The target is a YokE-like PH domain-containing protein from Enterococcus.

Target sequence: MNTSMELYRFSKKYQINYNANEKKGTELFERFLSVYPKVNFNFAFIGFHQYQSFKNHEGMTAYGISGNMLYAVSRKDSYEYNLYRCKSMTGQKKMNGIYLTLEFEKETVVINLGFANGDVVLASLKQSSGKS

Starting minibinder sequence: MEVILKFLKDAYSDEDEFDDVVWLYAGAINDIRKLAKKRYKKGKLSKEGYDAFEKEVKKSDVETAFKKLGKALN

In silico complex, binder last:
Amino acid sequence: MNTSMELYRFSKKYQINYNANEKKGTELFERFLSVYPKVNFNFAFIGFHQYQSFKNHEGMTAYGISGNMLYAVSRKDSYEYNLYRCKSMTGQKKMNGIYLTLEFEKETVVINLGFANGDVVLASLKQSSGKS
Amino acid sequence: MEVILKFLKDAYSDEDEFDDVVWLYAGAINDIRKLAKKRYKKGKLSKEGYDAFEKEVKKSDVETAFKKLGKALN
């Protein structure tokens, strides 16, 4: 997948089937693809990067998986993670969504998926890490 | 679950925060329906606001439903 429409529709299909704002969703992945224009993605999802609270996170974030790499573009920055170096991947349902916690050697990444299908996202991350 | 209504009320006038509430809580729509009905029965939500919310829920238009409910809470 390498278009904003493909990435958005993929994320919508596996997360929440409701009438979301398609223009804002495709704009999110347009910004994502402007940072990673030569990458072909086999999985895409939306979440909130480094989510601590409703008022403390990096905003609605586009994520894409290509091979063993997780790519992210938040409102604050862009990120590239080698999933082969991820030591632990856990999901926890809380009142305001599903929290994915990715433990790397030197950092912890927390992603709030909301009331999305977190099991599908977590399974894809584990598969791409070679640990599923 | 009352915290969801507080976020919806507080975020109503901020477009980015409202979009975030929709993405984070769209999957809880049936729980939000129960909370909205309870407020309506207690006189804490107008009939017009409750009816507008439920109308959009029945159309499966979660984003518009949240907007109608946010308006009615303010």

Every structure and outcome here is computed, so all statements about binding are predictions rather than measurements.

What happens when the binder's Trp23, in helix 2, is changed by Trp23Leu?

The mutation is expected to hurt badly, and the starting design remains the reference. Trp23 lies against the target's Tyr8, Ala20, Ile46, Phe48 and Met60, a largely hydrophobic pocket. With leucine, the binder has no reliably predicted placement. Leucine is also hydrophobic, but it is smaller and lacks the flat indole ring, so it probably leaves much of that pocket unfilled.

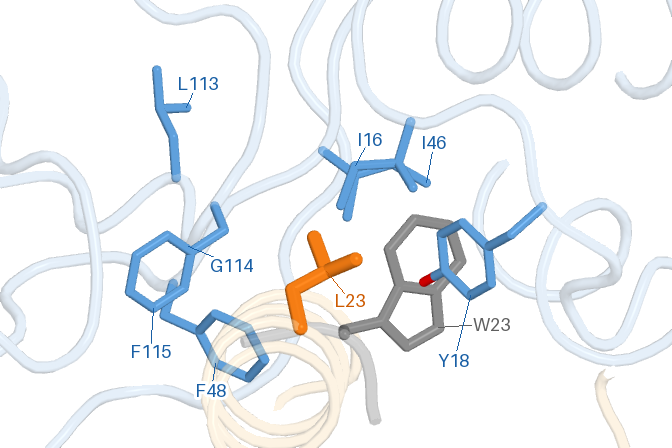
Trp23Leu laid onto the earlier design's pose near the target's Tyr18, Ile46 and Phe48, with the old side chain gray, the new one orange and target residues blue. The close-ups each come from a single predicted structure, whose polar contacts are dashed; the discussion ignores those that don't recur across predictions.

How does the binder respond to Leu24Phe at the next position?

This is expected to hurt, and Leu24 stays. The leucine touches the target's Phe48 and Phe54 while its backbone forms a hydrogen bond with the backbone of target Phe115. The phenylalanine design cannot be positioned with confidence. An aromatic ring might seem a natural partner for these neighbors, but its bulk may not fit where the two backbones have to meet.

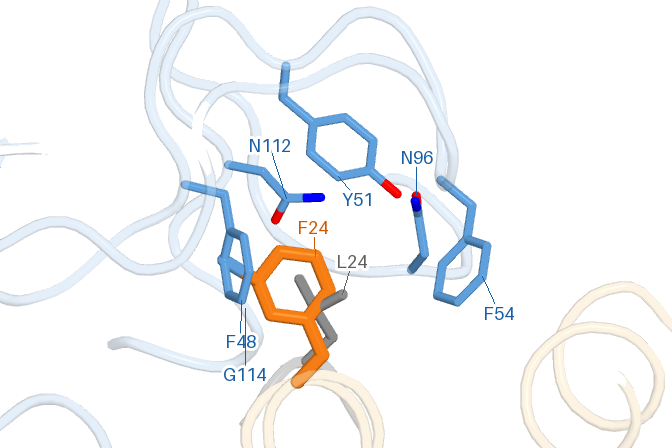
Leu24Phe with the target's Phe48, Tyr51 and Phe54.

What about Asp20Tyr in helix 2 together with Glu63Thr in helix 5?

The pair is expected to hurt a great deal and is dropped. In the reference, Asp20 rests against the target's Phe48 and Phe54 and forms a salt bridge with its Arg75, whereas Glu63 only grazes target Asn21. The new design has no dependable bound arrangement. Replacing a small, charge-paired residue with a large neutral ring is the likelier cause, though the two mutations are not separated here.

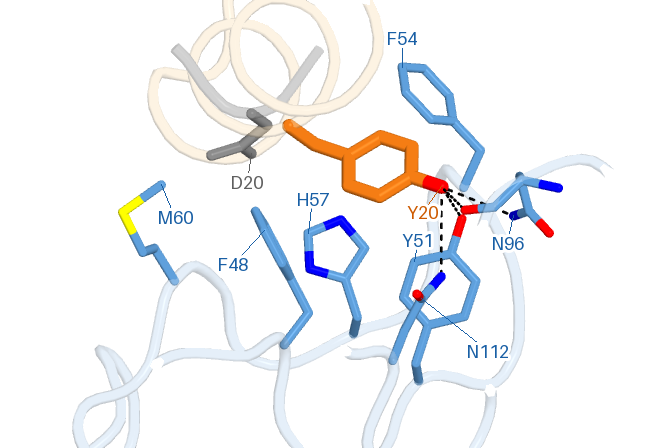
Asp20Tyr with the target's Phe48, Tyr51, Phe54 and His57.

What does Phe7Glu do in the binder's helix 1?

It is expected to help, and this design becomes the reference. Phe7 makes no lasting contact with the target, but Glu7 lies against target Phe54. Other contacts appear too: binder Ile4 meets target Phe115, Trp23 meets target Gly25, and Leu24 meets target Gly114. Glutamate can lay its methylene groups along a ring while keeping its charge in water, and the wider gains suggest that the binder settles a little more closely.

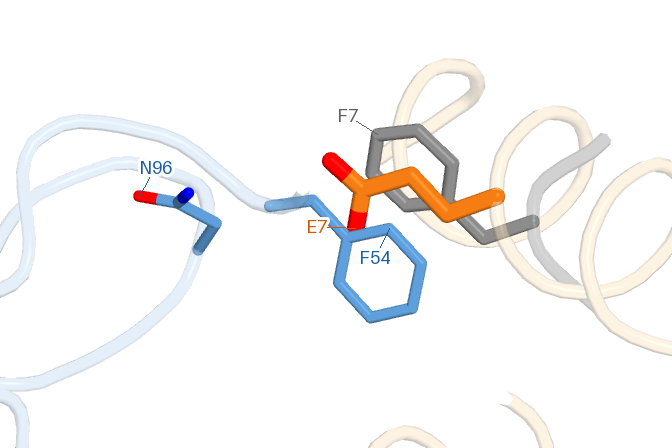
Phe7Glu with the target's Phe54 and Asn96.

How do Ala28Asp, in the loop after helix 2, and Asp31Tyr, in helix 3, fare together?

They are expected to help, and both are carried forward. Binder residue 28 touches the target's Phe115 as either alanine or aspartate. Asp31 has no persistent partner on the target, while Tyr31 reaches that same Phe115. Added contact between aromatic side chains is a plausible source of the gain, but neither mutation is tried alone, so the credit belongs to the pair.

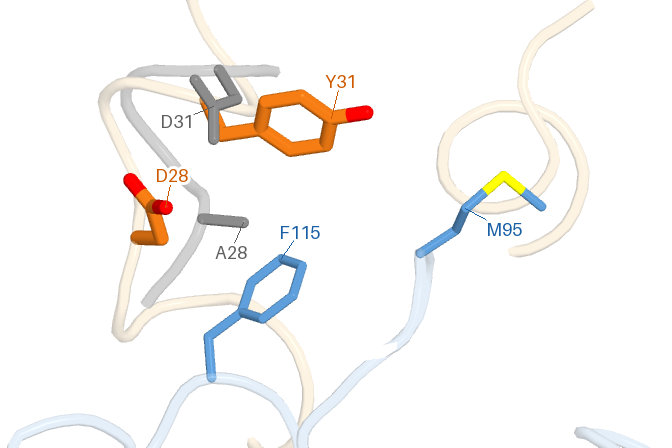
Ala28Asp and Asp31Tyr with the target's Met95 and Phe115.

What if Glu7Phe now restores the original residue in helix 1?

The reversal is expected to hurt severely, so Glu7 is retained. The glutamate sits against target Phe54, and with phenylalanine back in its place, the position of the whole binder becomes uncertain. Glutamate is thus preferred in two different backgrounds. Perhaps the rigid ring interferes with how helix 1 settles beside the target.

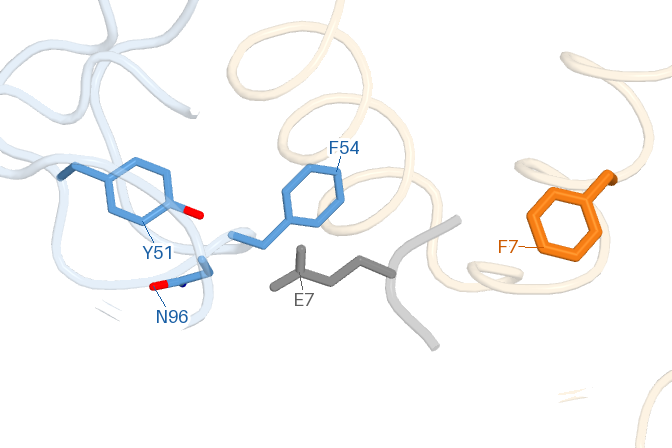
Glu7Phe laid onto the earlier design's pose near the target's Tyr51, Phe54 and Asn96.

What comes of pairing Val22Thr with Leu24Gln in helix 2?

This design is expected to hurt considerably and is set aside. Val22 has no consistent target contact in the reference. Leu24, however, is now surrounded by the target's Phe48, Phe54, Asn112 and Gly114, and retains its backbone hydrogen bond to Phe115. After the mutations, no trustworthy complex emerges. Burying a polar amide among aromatic rings is probably costly, although a contribution from Thr22 cannot be excluded.

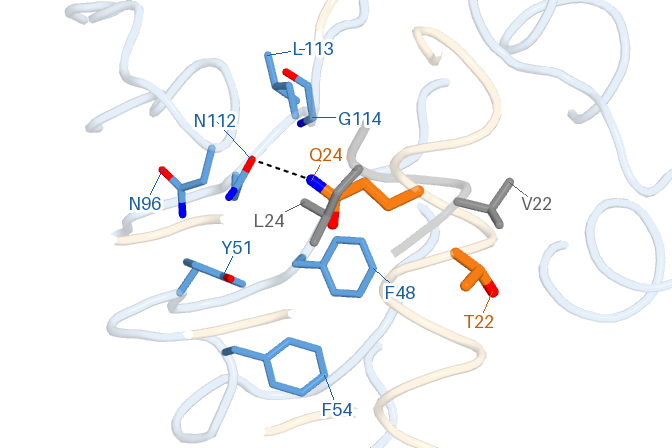
Val22Thr and Leu24Gln with the target's Phe48, Phe54, Asn112 and Gly114.

And what of Val3Glu and Asp10Glu, both in helix 1?

Together they are expected to help, giving a new reference. Binder position 3 has no stable target contact just before or after the change. Asp10 has none either, and the longer Glu10 merely brushes target Lys55, while Trp23 loses a contact with target Tyr18. These contacts do not account well for the gain. Glutamate favors helices more than valine or aspartate does, and negative charge near the lysine could also be useful.

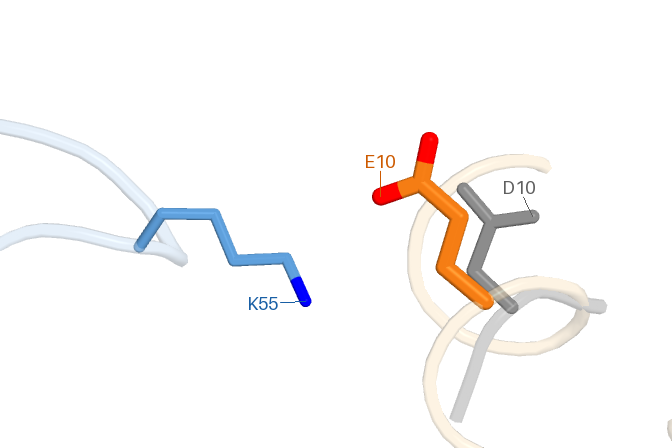
Asp10Glu with the target's Lys55.

How does the design do with Glu17Met in helix 2 and Gly27Leu in the following loop?

The combination is expected to hurt heavily and is not kept. Met17 still touches target Phe54 but cannot make Glu17's salt bridge to Lys55, which pairs with binder Glu10 instead. Gly27 only skims target Phe115, whereas Leu27 presses against the target's Ile16 and Asn17. Meanwhile, Phe115 loses both its backbone hydrogen bond with binder Leu24 and its contact with Tyr31. The bulkier loop may push the binder away from Phe115, though either mutation could be responsible.

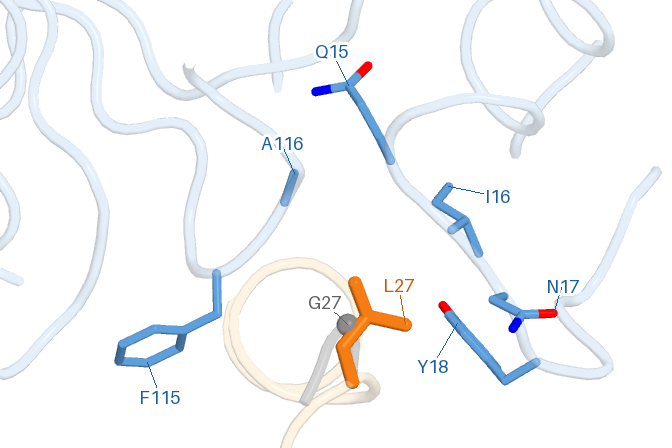
Gly27Leu with the target's Ile16, Asn17, Tyr18 and Phe115.

What is the effect of Leu24Val and Tyr25Arg, side by side in helix 2?

They are expected to hurt greatly, leaving the reference unchanged. Leu24 contacts the target's Phe48, Phe54 and Gly114 and makes the backbone bond to Phe115, while Tyr25 lies against target Asn96 and Phe115. The altered binder finds no convincing placement. Valine has a shorter reach than leucine, and arginine trades an aromatic ring for a flexible, charged chain, so both could weaken the packing.

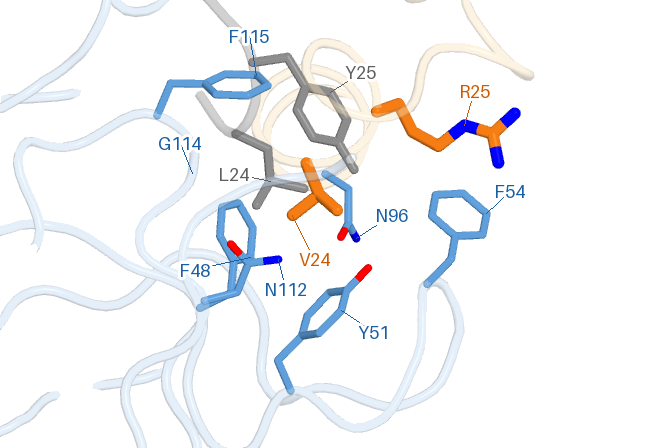
Leu24Val and Tyr25Arg with the target's Phe48, Phe54, Asn96 and Phe115.

What does Asp20His do on its own?

It is expected to hurt sharply, and the aspartate stays. Binder Asp20 fits against the target's Phe48 and Phe54 while pairing with Arg75, but with histidine the predicted complex is unreliable. Histidine is larger and lacks the negative charge. Along with the earlier tyrosine design, this suggests that the site prefers a compact acid despite its aromatic surroundings.

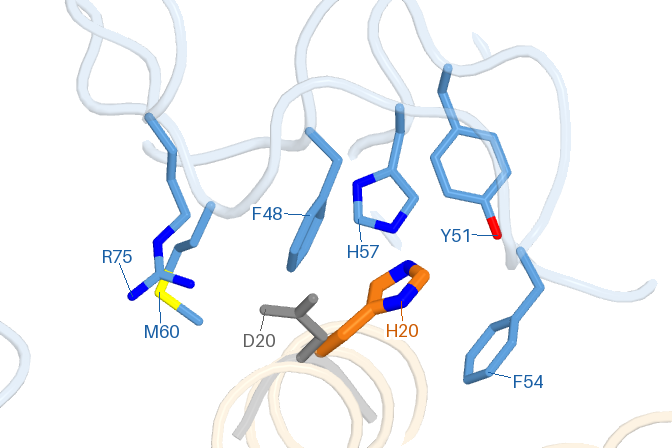
Asp20His with the target's Phe48, Phe54, His57 and Arg75.

How does Leu24Ile, which swaps one isomer for another, turn out?

It is expected to hurt substantially, so leucine is kept. Ile24 still meets the target's Phe48 and Phe54 and adds Tyr51, but it loses Gly114 and the backbone hydrogen bond to Phe115. Binder Ile4 and Tyr31 also leave Phe115, and Trp23 leaves target Gly25. New contacts, Tyr31 with target Met95 and a salt bridge from Asp16 to target Arg75, do not compensate. Isoleucine branches closer to the backbone, which may shift the helix. With the other replacements here, this points to a need for leucine's particular shape.

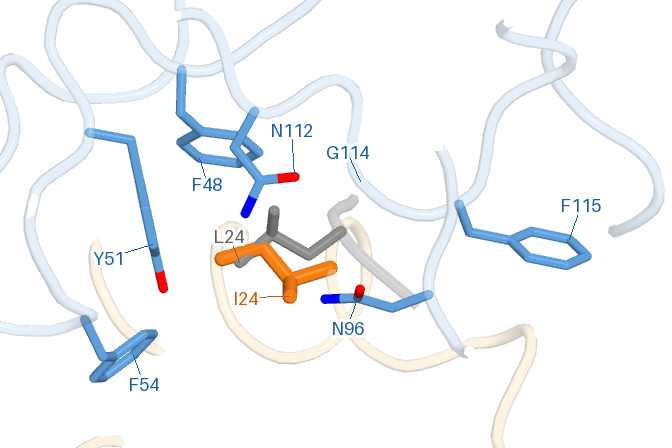
Leu24Ile with the target's Phe48, Tyr51, Phe54, Gly114 and Phe115.

Back in helix 1, what follows from Glu7Thr?

This mutation is expected to hurt markedly and is discarded. Threonine touches target Phe54, as glutamate does, yet target Phe115 loses its contacts with binder Ile4 and Tyr25 and its backbone bond with Leu24. Touching Phe54 is evidently not enough. Since both threonine and phenylalanine do worse, glutamate's charge, flexibility or preference for helices may be what keeps this part of the binder well seated.

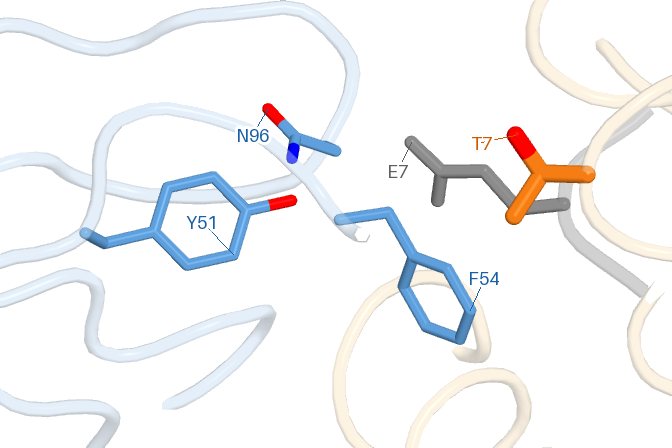
Glu7Thr with the target's Tyr51, Phe54 and Asn96.

What difference does Asp16Glu make, early in helix 2?

It is expected to help, and the design takes over as the reference. Asp16 makes only marginal contact with the target's Arg75. Glu16 lies along that arginine and forms a salt bridge with it. The extra methylene group probably brings the same negative charge within comfortable reach, so that Arg75 is engaged by both Glu16 and Asp20 of the binder.

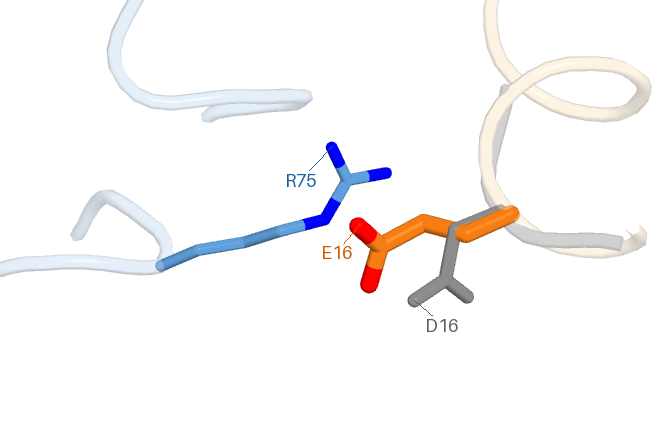
Asp16Glu with the target's Arg75.

What happens with Ser60Leu, in the loop before helix 5?

The change is expected to hurt badly, and Ser60 remains. In the reference, this residue has a hydrogen bond to target Asn19 that involves the backbone. With leucine, it is unclear where the binder sits. A small polar residue may let the loop take the shape this bond requires, whereas a bulky hydrophobic one could distort it or crowd the target.

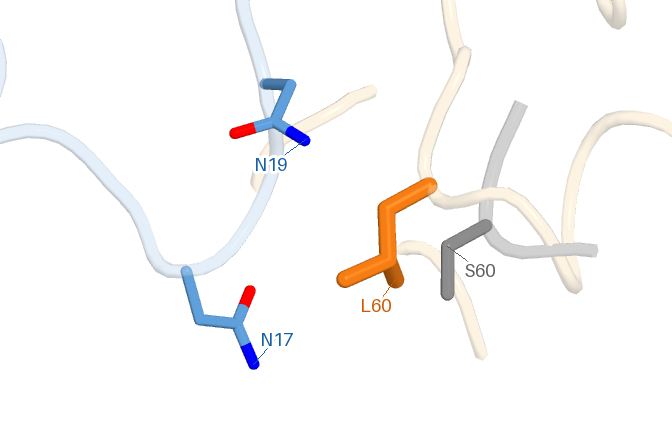
Ser60Leu with the target's Asn17 and Asn19.

How do Ile4Met in helix 1 and Glu63Asn in helix 5 perform together?

The two are expected to hurt a great deal, and neither is adopted. Met4 preserves the contact Ile4 makes with target Phe115. Glu63, however, forms a salt bridge with target Lys24 in the current reference, and the shorter, neutral Asn63 makes no regular target contact. The missing charge pair is the most visible explanation, although methionine may also fit less well.

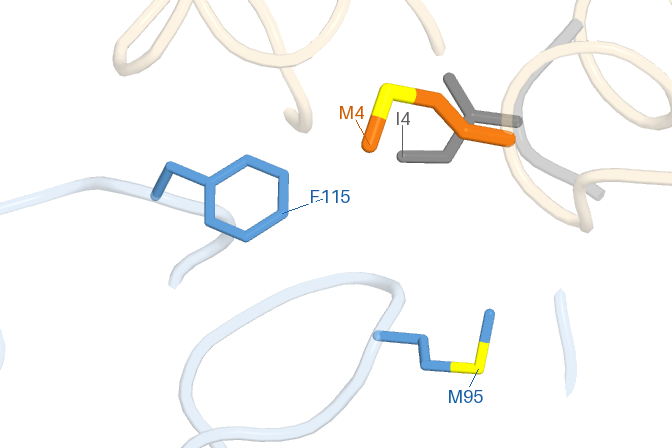
Ile4Met with the target's Met95 and Phe115.

What does Tyr25Glu do in helix 2?

It is expected to hurt severely, so the tyrosine is retained. Binder Tyr25 rests on the target's Asn96 and Phe115, and the glutamate design yields no credible bound position. The earlier design containing Arg25 also does poorly, albeit with a second mutation. Both results fit the idea that this surface wants a broad ring rather than a charged chain.

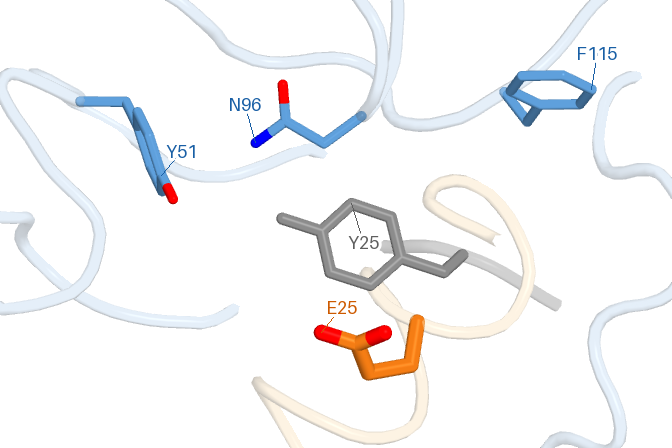
Tyr25Glu with the target's Tyr51, Asn96 and Phe115.

Which design comes out best overall?

It is the reference reached with Asp16Glu, which also carries Val3Glu, Phe7Glu, Asp10Glu, Ala28Asp and Asp31Tyr. Its interface is confidently modelled, and it is expected to bind far better than the starting design.

Final minibinder sequence: MEEILKELKEAYSDEEEFDDVVWLYAGDINYIRKLAKKRYKKGKLSKEGYDAFEKEVKKSDVETAFKKLGKALN

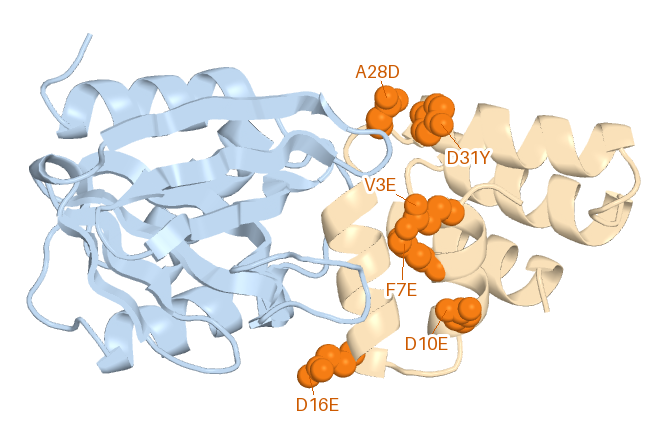
The whole final complex, with the target pale blue, the binder pale orange and side chains that differ from the start as orange spheres.

So what does this target want from a binder?

The predictions favor a closely fitted hydrophobic center on helix 2. Trp23 fills the pocket around the target's Tyr8, Ile46, Phe48 and Met60, and Leu24 meets Phe48 and Phe54 while its backbone bonds to Phe115. Tyr25, Tyr31 and Ile4 gather around target Phe115, and Glu7 is the preferred residue of those tried at its position beside Phe54.

Around that center, they favor acids that reach the target's basic residues: Glu16 and Asp20 for Arg75, Glu17 for Lys55, and Asp19 and Glu63 for Lys24. The best design also keeps small loop residues, Gly27 and Ser60.

The predictions argue against shrinking Trp23, reshaping Leu24, putting a ring at position 20 or a charge at position 25, and removing the acids that form salt bridges. They also warn against adding bulk to the loops or accepting new contacts at the cost of the backbone hydrogen bond to target Phe115.